# Recognizing an arginine-flanked patch on an HPF/RaiA protein

A surface that mixes charged side chains, hydrophobic groups and exposed backbone poses a problem of compensation: a binder must cover the nonpolar parts while replacing the water it strips from the polar ones. Such a site lies on an HPF/RaiA family ribosome-associated protein from an Acidobacteriota bacterium, approached here with a 93-residue helical minibinder. All structures and changes in binding described below are computed, and none is measured in the laboratory.

Target sequence: MGVSIELQNLGDAQLCREITAQVEHALSDRRGAWRVSIAASRASENWEMRIEGPHGFERSYSLAGSAGEHQPEAIRRLIAQLVPPNRLP

Starting binder: NLSSSEEEAIEELEEMLEDLEEVLEFDLENGLGMSKKNIKKALKIIKKLMKAVKKRDKKKIKKLLKKYKKDFKELGLKKYYKVAEKIVKKMFN

Predicted complex (target, then binder):
Amino acid sequence: MGVSIELQNLGDAQLCREITAQVEHALSDRRGAWRVSIAASRASENWEMRIEGPHGFERSYSLAGSAGEHQPEAIRRLIAQLVPPNRLP
Amino acid sequence: NLSSSEEEAIEELEEMLEDLEEVLEFDLENGLGMSKKNIKKALKIIKKLMKAVKKRDKKKIKKLLKKYKKDFKELGLKKYYKVAEKIVKKMFN
Repeated sequence: MGVSIELQNLGDAQLCREITAQVEHALSDRRGAWRVSIAASRASENWEMRIEGPHGFERSYSLAGSAGEHQPEAIRRLIAQLVPPNRLP
Repeated sequence: NLSSSEEEAIEELEEMLEDLEEVLEFDLENGLGMSKKNIKKALKIIKKLMKAVKKRDKKKIKKLLKKYKKDFKELGLKKYYKVAEKIVKKMFN
């Protein structure tokens, strides 16, 4: 089971490492392959997050810096709100 | 009688449908994705497919999948439909 993470134009390397760690924490124990991308947009202050999972699962969310959604822990919480929890082992 | 490869395909579809049912129930509970009305419609379809899957009735599975092709598309579940279609092709090799 694996989590693939792509971050584009988000800021310094420490922030990207923290976001990567939080995304992995949110998804690492789930079944199947997961992909998360987060990219900054020149058109708005929002970062565009896309979550992909098994069988064509897909979620998109626009992360608003003004709402504190660029913080690594906020991203982890949002992923937990957008993706079903694991089924029992 | 089903071959072992046909049984594997039916089990693969069962897992996909269980995962999709879990996603839909999560979305219904949390107000995510599509409207509650459309989620409930999708869940009815998934449960009918699951009944055929549990009976290992590959002909009925194929019939139901064709019947609901338009519904899957209209409910925004086209990607799940494509996966199911590939799996069902394995049942009839």

The site joins two stretches of the target. One runs from P54 to R59 through strands and a turn, and the other runs from the end of a helix at A80 into a loop bearing P84, P85 and R87. The binder faces them with its first and fourth helices. Each round is compared with the reference, the best design so far, which is initially the starting binder.

## Round 1: F26Y

F26Y is predicted to be neutral. In the binder's first helix, F26 lies against target residues Q81 through P85. Tyrosine keeps the packing on Q81, P84 and P85 and adds a hydrogen bond to the Q81 backbone, but loses L82 and V83. Binder K79 also settles against target E58. The gains and losses appear to cancel, and the reference is unchanged.

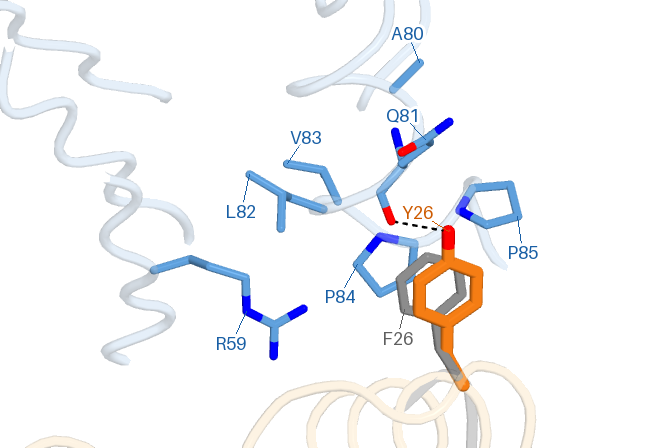
F26Y beside target Q81 to P85, with the old side chain in gray, the new one in orange and target residues in blue. Only one of the repeated predictions is pictured each time, with dashes for its possible hydrogen bonds; a bond that most other predictions lack is treated as absent in the text.

## Round 2: E15D

E15D scores about level with the reference. Binder E15, in the first helix, only grazes target H55, whereas the shorter aspartate forms a salt bridge with target R87. Exposed ion pairs compete with water, which may explain why this one brings no clear gain. The mutation is not kept.

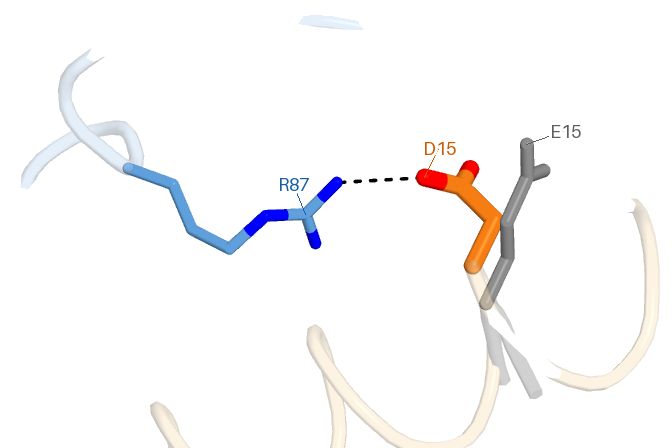
E15D with target R87.

## Round 3: L32I

L32I is predicted to be tolerated, without advantage. This binder residue sits in the loop after the first helix, and both isomers merely brush target R59 and Q81. Moving the branch point preserves size and hydrophobicity, so leucine stays with little to choose between them.

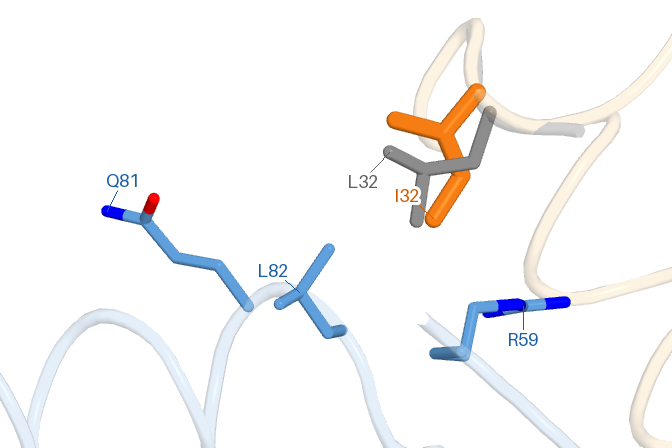
L32I near target R59, Q81 and L82.

## Round 4: V23F

V23F is predicted to weaken binding. Binder V23, in the first helix, rests on the ring of target F57. With phenylalanine, the complex has no reliable modelled arrangement. Aromatic rings can pair well, but a space that suits valine may be too small for one. Valine is retained.

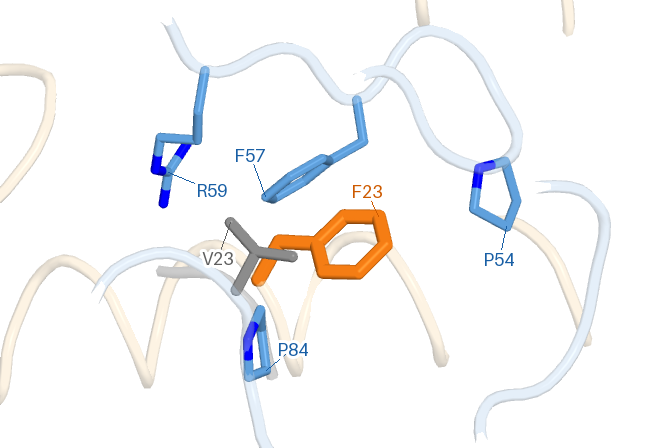
V23F among target P54, F57, R59 and P84.

## Round 5: F26V

F26V scores far below the reference. The binder's phenylalanine spans target Q81 to P85, and the valine variant cannot be placed with confidence. A short, branched side chain probably cannot cover that stretch, however hydrophobic it is. The mutation is discarded.

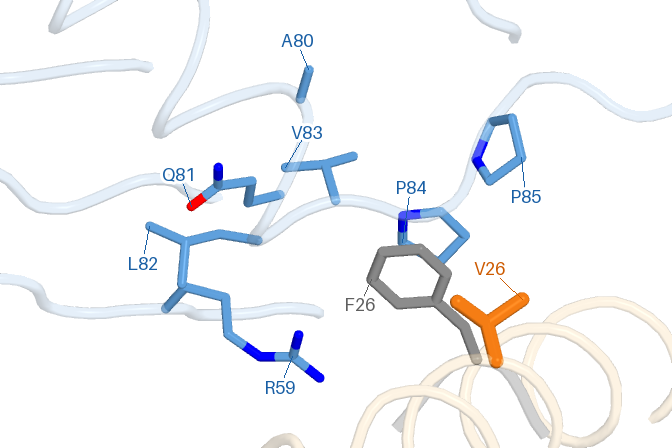
F26V laid onto the earlier design's pose, facing target Q81 to P85.

## Round 6: L32F

L32F is predicted to be strongly deleterious and is dropped. The binder's leucine makes only glancing contact with target R59 and Q81, so the existing contacts do not explain the loss, and the variant's pose is uncertain. A rigid ring might crowd the interface edge or distort the binder's loop.

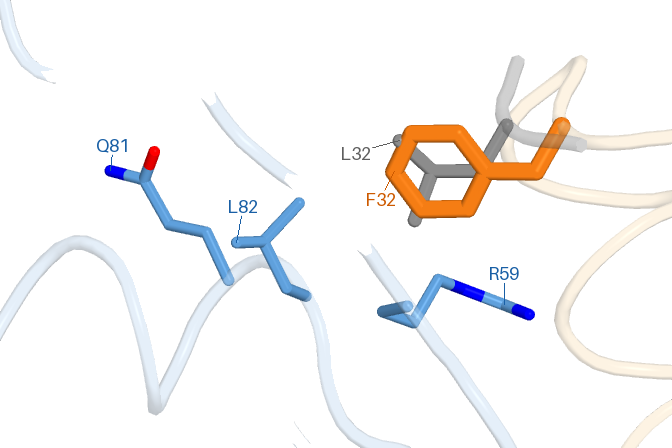
L32F beside target R59, Q81 and L82.

## Round 7: F26M

F26M is predicted to weaken binding greatly, leaving no trustworthy pose. Methionine has more reach than valine but offers no flat face to target Q81 to P85. Since tyrosine is tolerated, the likely requirement is an aromatic ring, a shape that packs well against prolines. The binder keeps F26.

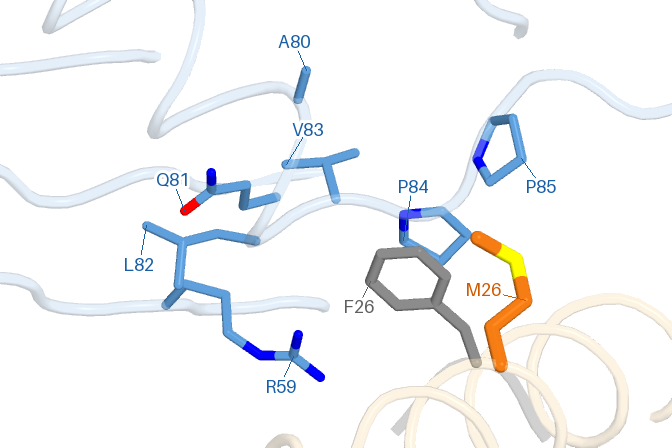
F26M superimposed on the earlier design's pose, next to target Q81 to P85.

## Round 8: D27E

D27E falls far below the reference in score. Binder D27, late in the first helix, forms a salt bridge with target R59. Glutamate preserves the charge, yet no dependable complex emerges. Its extra methylene may carry the carboxylate past the best position for pairing. Aspartate remains.

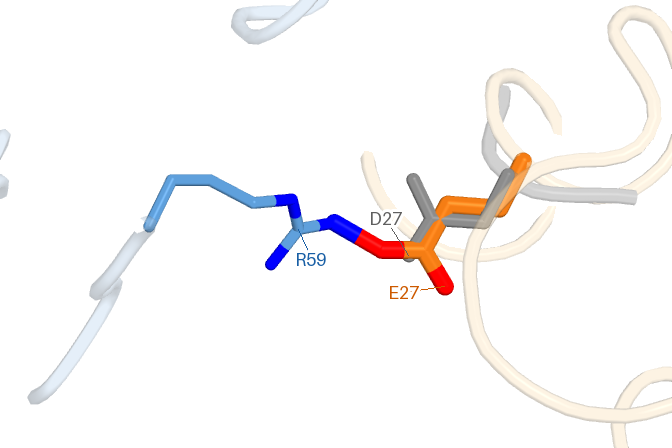
D27E with target R59.

## Round 9: D27Q

D27Q is predicted to be severely damaging and is set aside. Glutamine can accept a hydrogen bond from arginine, but it is longer than the binder's aspartate and cannot reproduce the ion pair with target R59. Either difference could matter, and the docking is too uncertain to distinguish them.

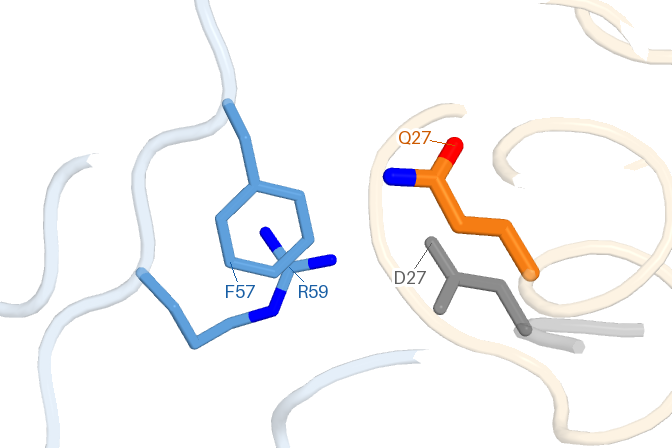
D27Q near target F57 and R59.

## Round 10: L32N

L32N scores below the reference, with no well-defined pose. Asparagine puts a polar amide where the binder's leucine skims target R59 and Q81. Such light contacts say little about the cause, but the isoleucine and phenylalanine results together with this one suggest a preference for a medium-sized aliphatic group. Leucine is kept.

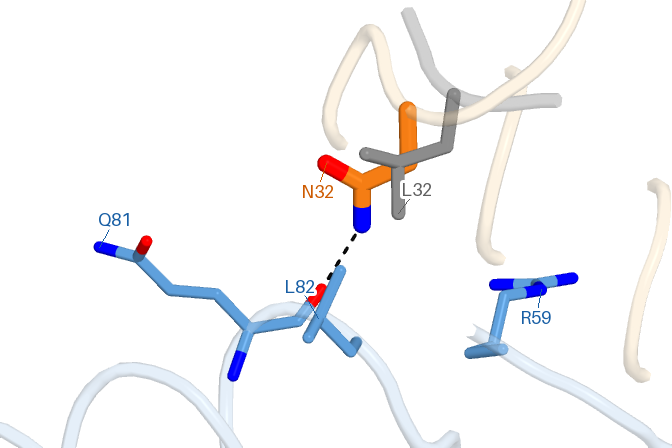
L32N alongside target R59, Q81 and L82.

## Round 11: D27S

D27S is predicted to be highly deleterious. Serine is short and neutral, cannot form the salt bridge to target R59, and yields no credible placement of the binder. Taken with glutamate and glutamine, it implies that both the charge and the length of aspartate matter. D27 stays.

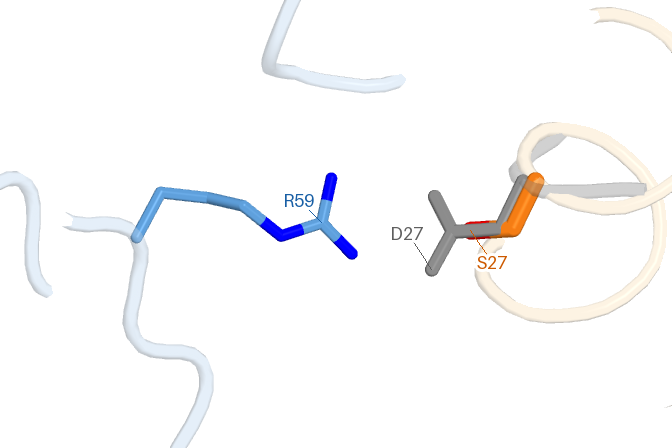
D27S laid onto the earlier design's pose, opposite target R59.

## Round 12: Y80W

Y80W is predicted to strengthen binding. In the binder's fourth helix, Y80 lies over target H55 and G56. Tryptophan keeps those contacts, extends to F57 and forms a hydrogen bond with the G56 backbone. Glycine leaves its main chain accessible, so the indole seems well suited here, offering a broad face and an NH donor together. This design becomes the reference.

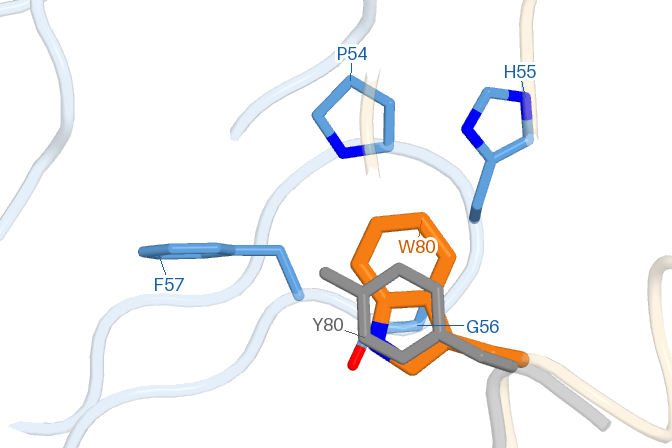
Y80W against target P54, H55, G56 and F57.

## Round 13: E22Q

E22Q scores above the reference containing W80. In that reference, E22 of the binder's first helix packs against target R87. Glutamine keeps this contact, reaches P84 and forms a hydrogen bond with the P85 backbone, while binder E18 gains a salt bridge to R87. A neutral residue may sit more comfortably by the proline loop and leave the arginine to a neighboring acid. Q22 is carried forward with W80.

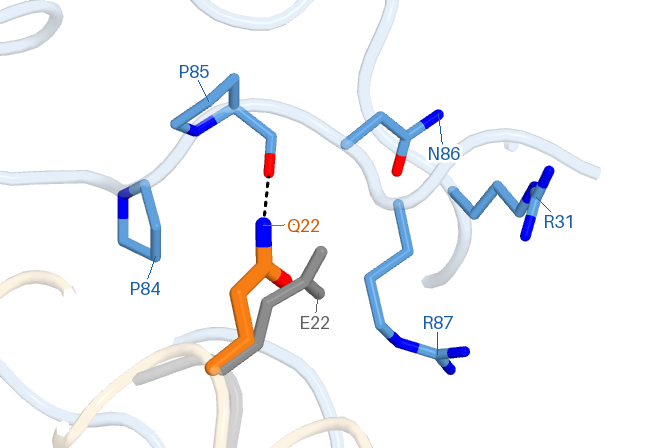
E22Q with target R31 and P84 to R87.

## Round 14: M16E

M16E is predicted to be very damaging. Binder M16, in the first helix, packs against target H55, and no reliable pose survives its replacement. Glutamate has similar length, but it probably removes nonpolar cover from the histidine and brings in a charge that is costly to desolvate. Methionine is retained.

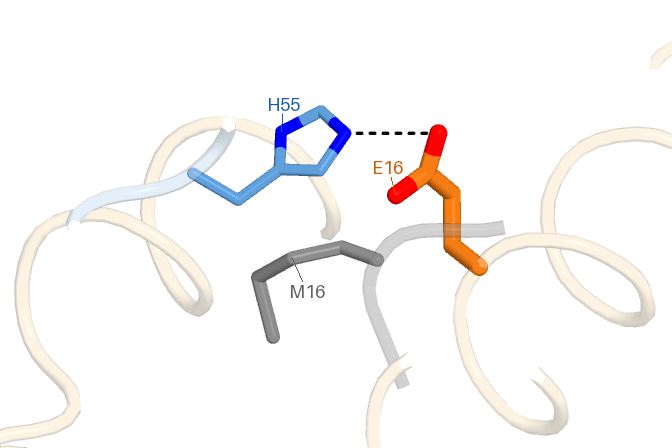
M16E next to target H55.

## Round 15: E15D

E15D, now made alongside Q22 and W80, is predicted to be beneficial. Binder E15 has only marginal contact with target H55 and R87, while aspartate engages R87 through a salt bridge and a hydrogen bond involving backbone. The same mutation is neutral in round 2, so context matters. The intervening mutations may position R87 more favorably, though their separate roles are untested. D15 joins the reference.

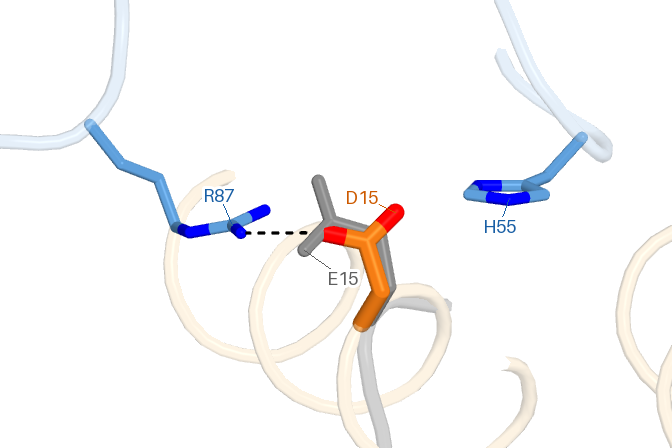
E15D with target H55 and R87.

## Round 16: F26E

F26E scores far below the reference and gives no convincing complex. It replaces the binder's ring with a carboxylate facing the hydrophobic side chains and backbone carbonyls of target Q81 to P85. Lost packing and poorly compensated charge are both plausible causes, consistent with an aromatic requirement. Phenylalanine stays.

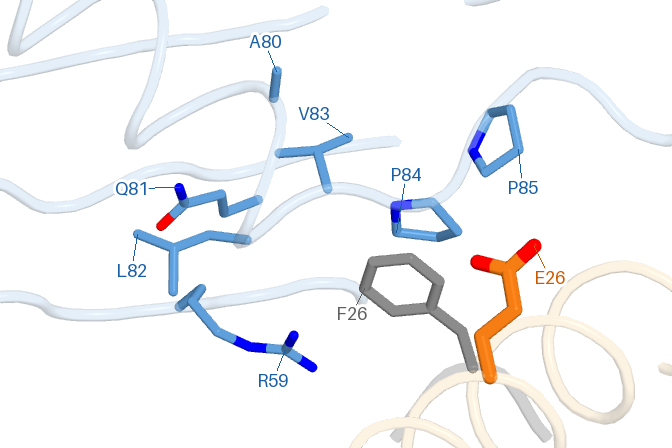
F26E placed on the earlier design's pose, beside target Q81 to P85.

## Round 17: Q22L

Q22L is predicted to leave binding essentially unchanged. Leucine gives up the binder's hydrogen bond to the target P85 backbone and packs on P84 and R87. That bond therefore seems dispensable, or replaceable by nonpolar contact. What glutamine and leucine share, and glutamate lacks, is neutrality. The reference keeps Q22.

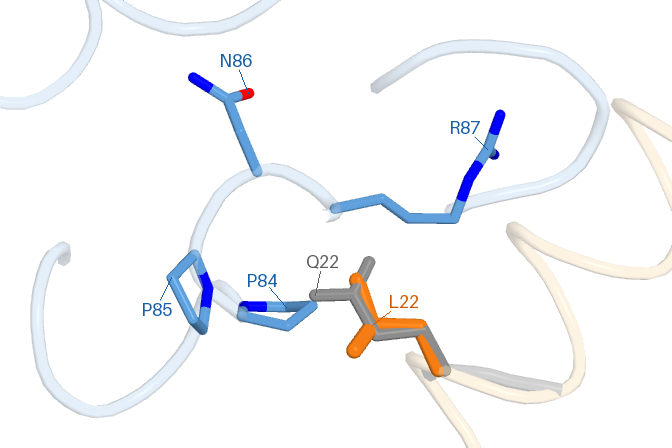
Q22L along target P84 to R87.

## Round 18: D15H

D15H is predicted to weaken binding sharply. The binder's aspartate holds target R87 by a salt bridge and a hydrogen bond, whereas histidine loses both and only brushes H55. Binder E18 also loses its packing and salt bridge with R87. The acids thus appear to hold the arginine cooperatively, and D15 is retained.

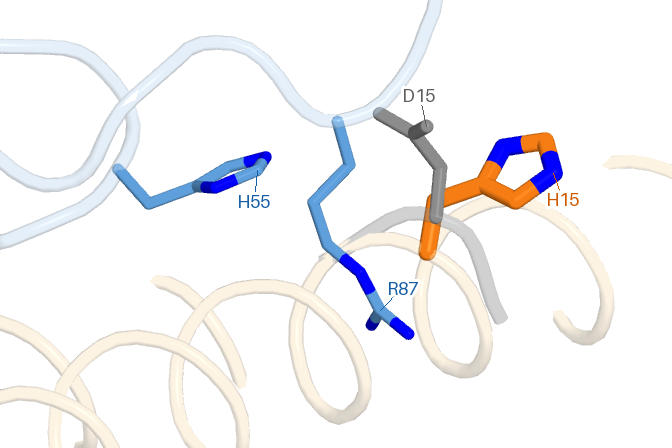
D15H near target H55 and R87.

## What the target asks of a binder

The best design is the one from round 15, combining E15D + E22Q + Y80W. It scores far above the starting binder, and its interface is predicted with confidence.

Final binder: NLSSSEEEAIEELEDMLEDLEQVLEFDLENGLGMSKKNIKKALKIIKKLMKAVKKRDKKKIKKLLKKYKKDFKELGLKKWYKVAEKIVKKMFN

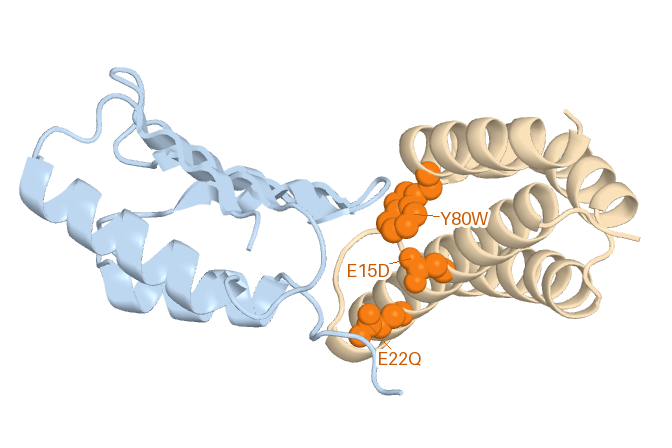
The final complex, with the target in pale blue, the binder in pale orange and side chains that differ from the start as orange spheres.

The predictions favor aromatic rings at two binder positions: phenylalanine or tyrosine at 26, over target Q81 to P85, and tryptophan at 80, over target H55 to F57. Modest nonpolar side chains complete the packing, with binder M16 and V83 on target H55, binder V23 on target F57, and binder L32 on target L82.

Around this core, the models favor carefully placed acids. Binder D27 pairs with target R59, and binder D15, E18 and D19 gather around target R87, with D19 also hydrogen-bonding to H55. Binder position 22 does well with neutral glutamine or leucine. A further salt bridge links binder K79 to target E58, although E18, D19, K79 and V83 of the binder are not tested by mutation.

The predictions argue against losing the ring at binder position 26, adding one at 23 or 32, placing an acid at 16 or a polar amide at 32, and putting histidine at 15. At position 27 they disfavor even glutamate, which suggests that a charge must be at the proper distance as well as of the proper sign.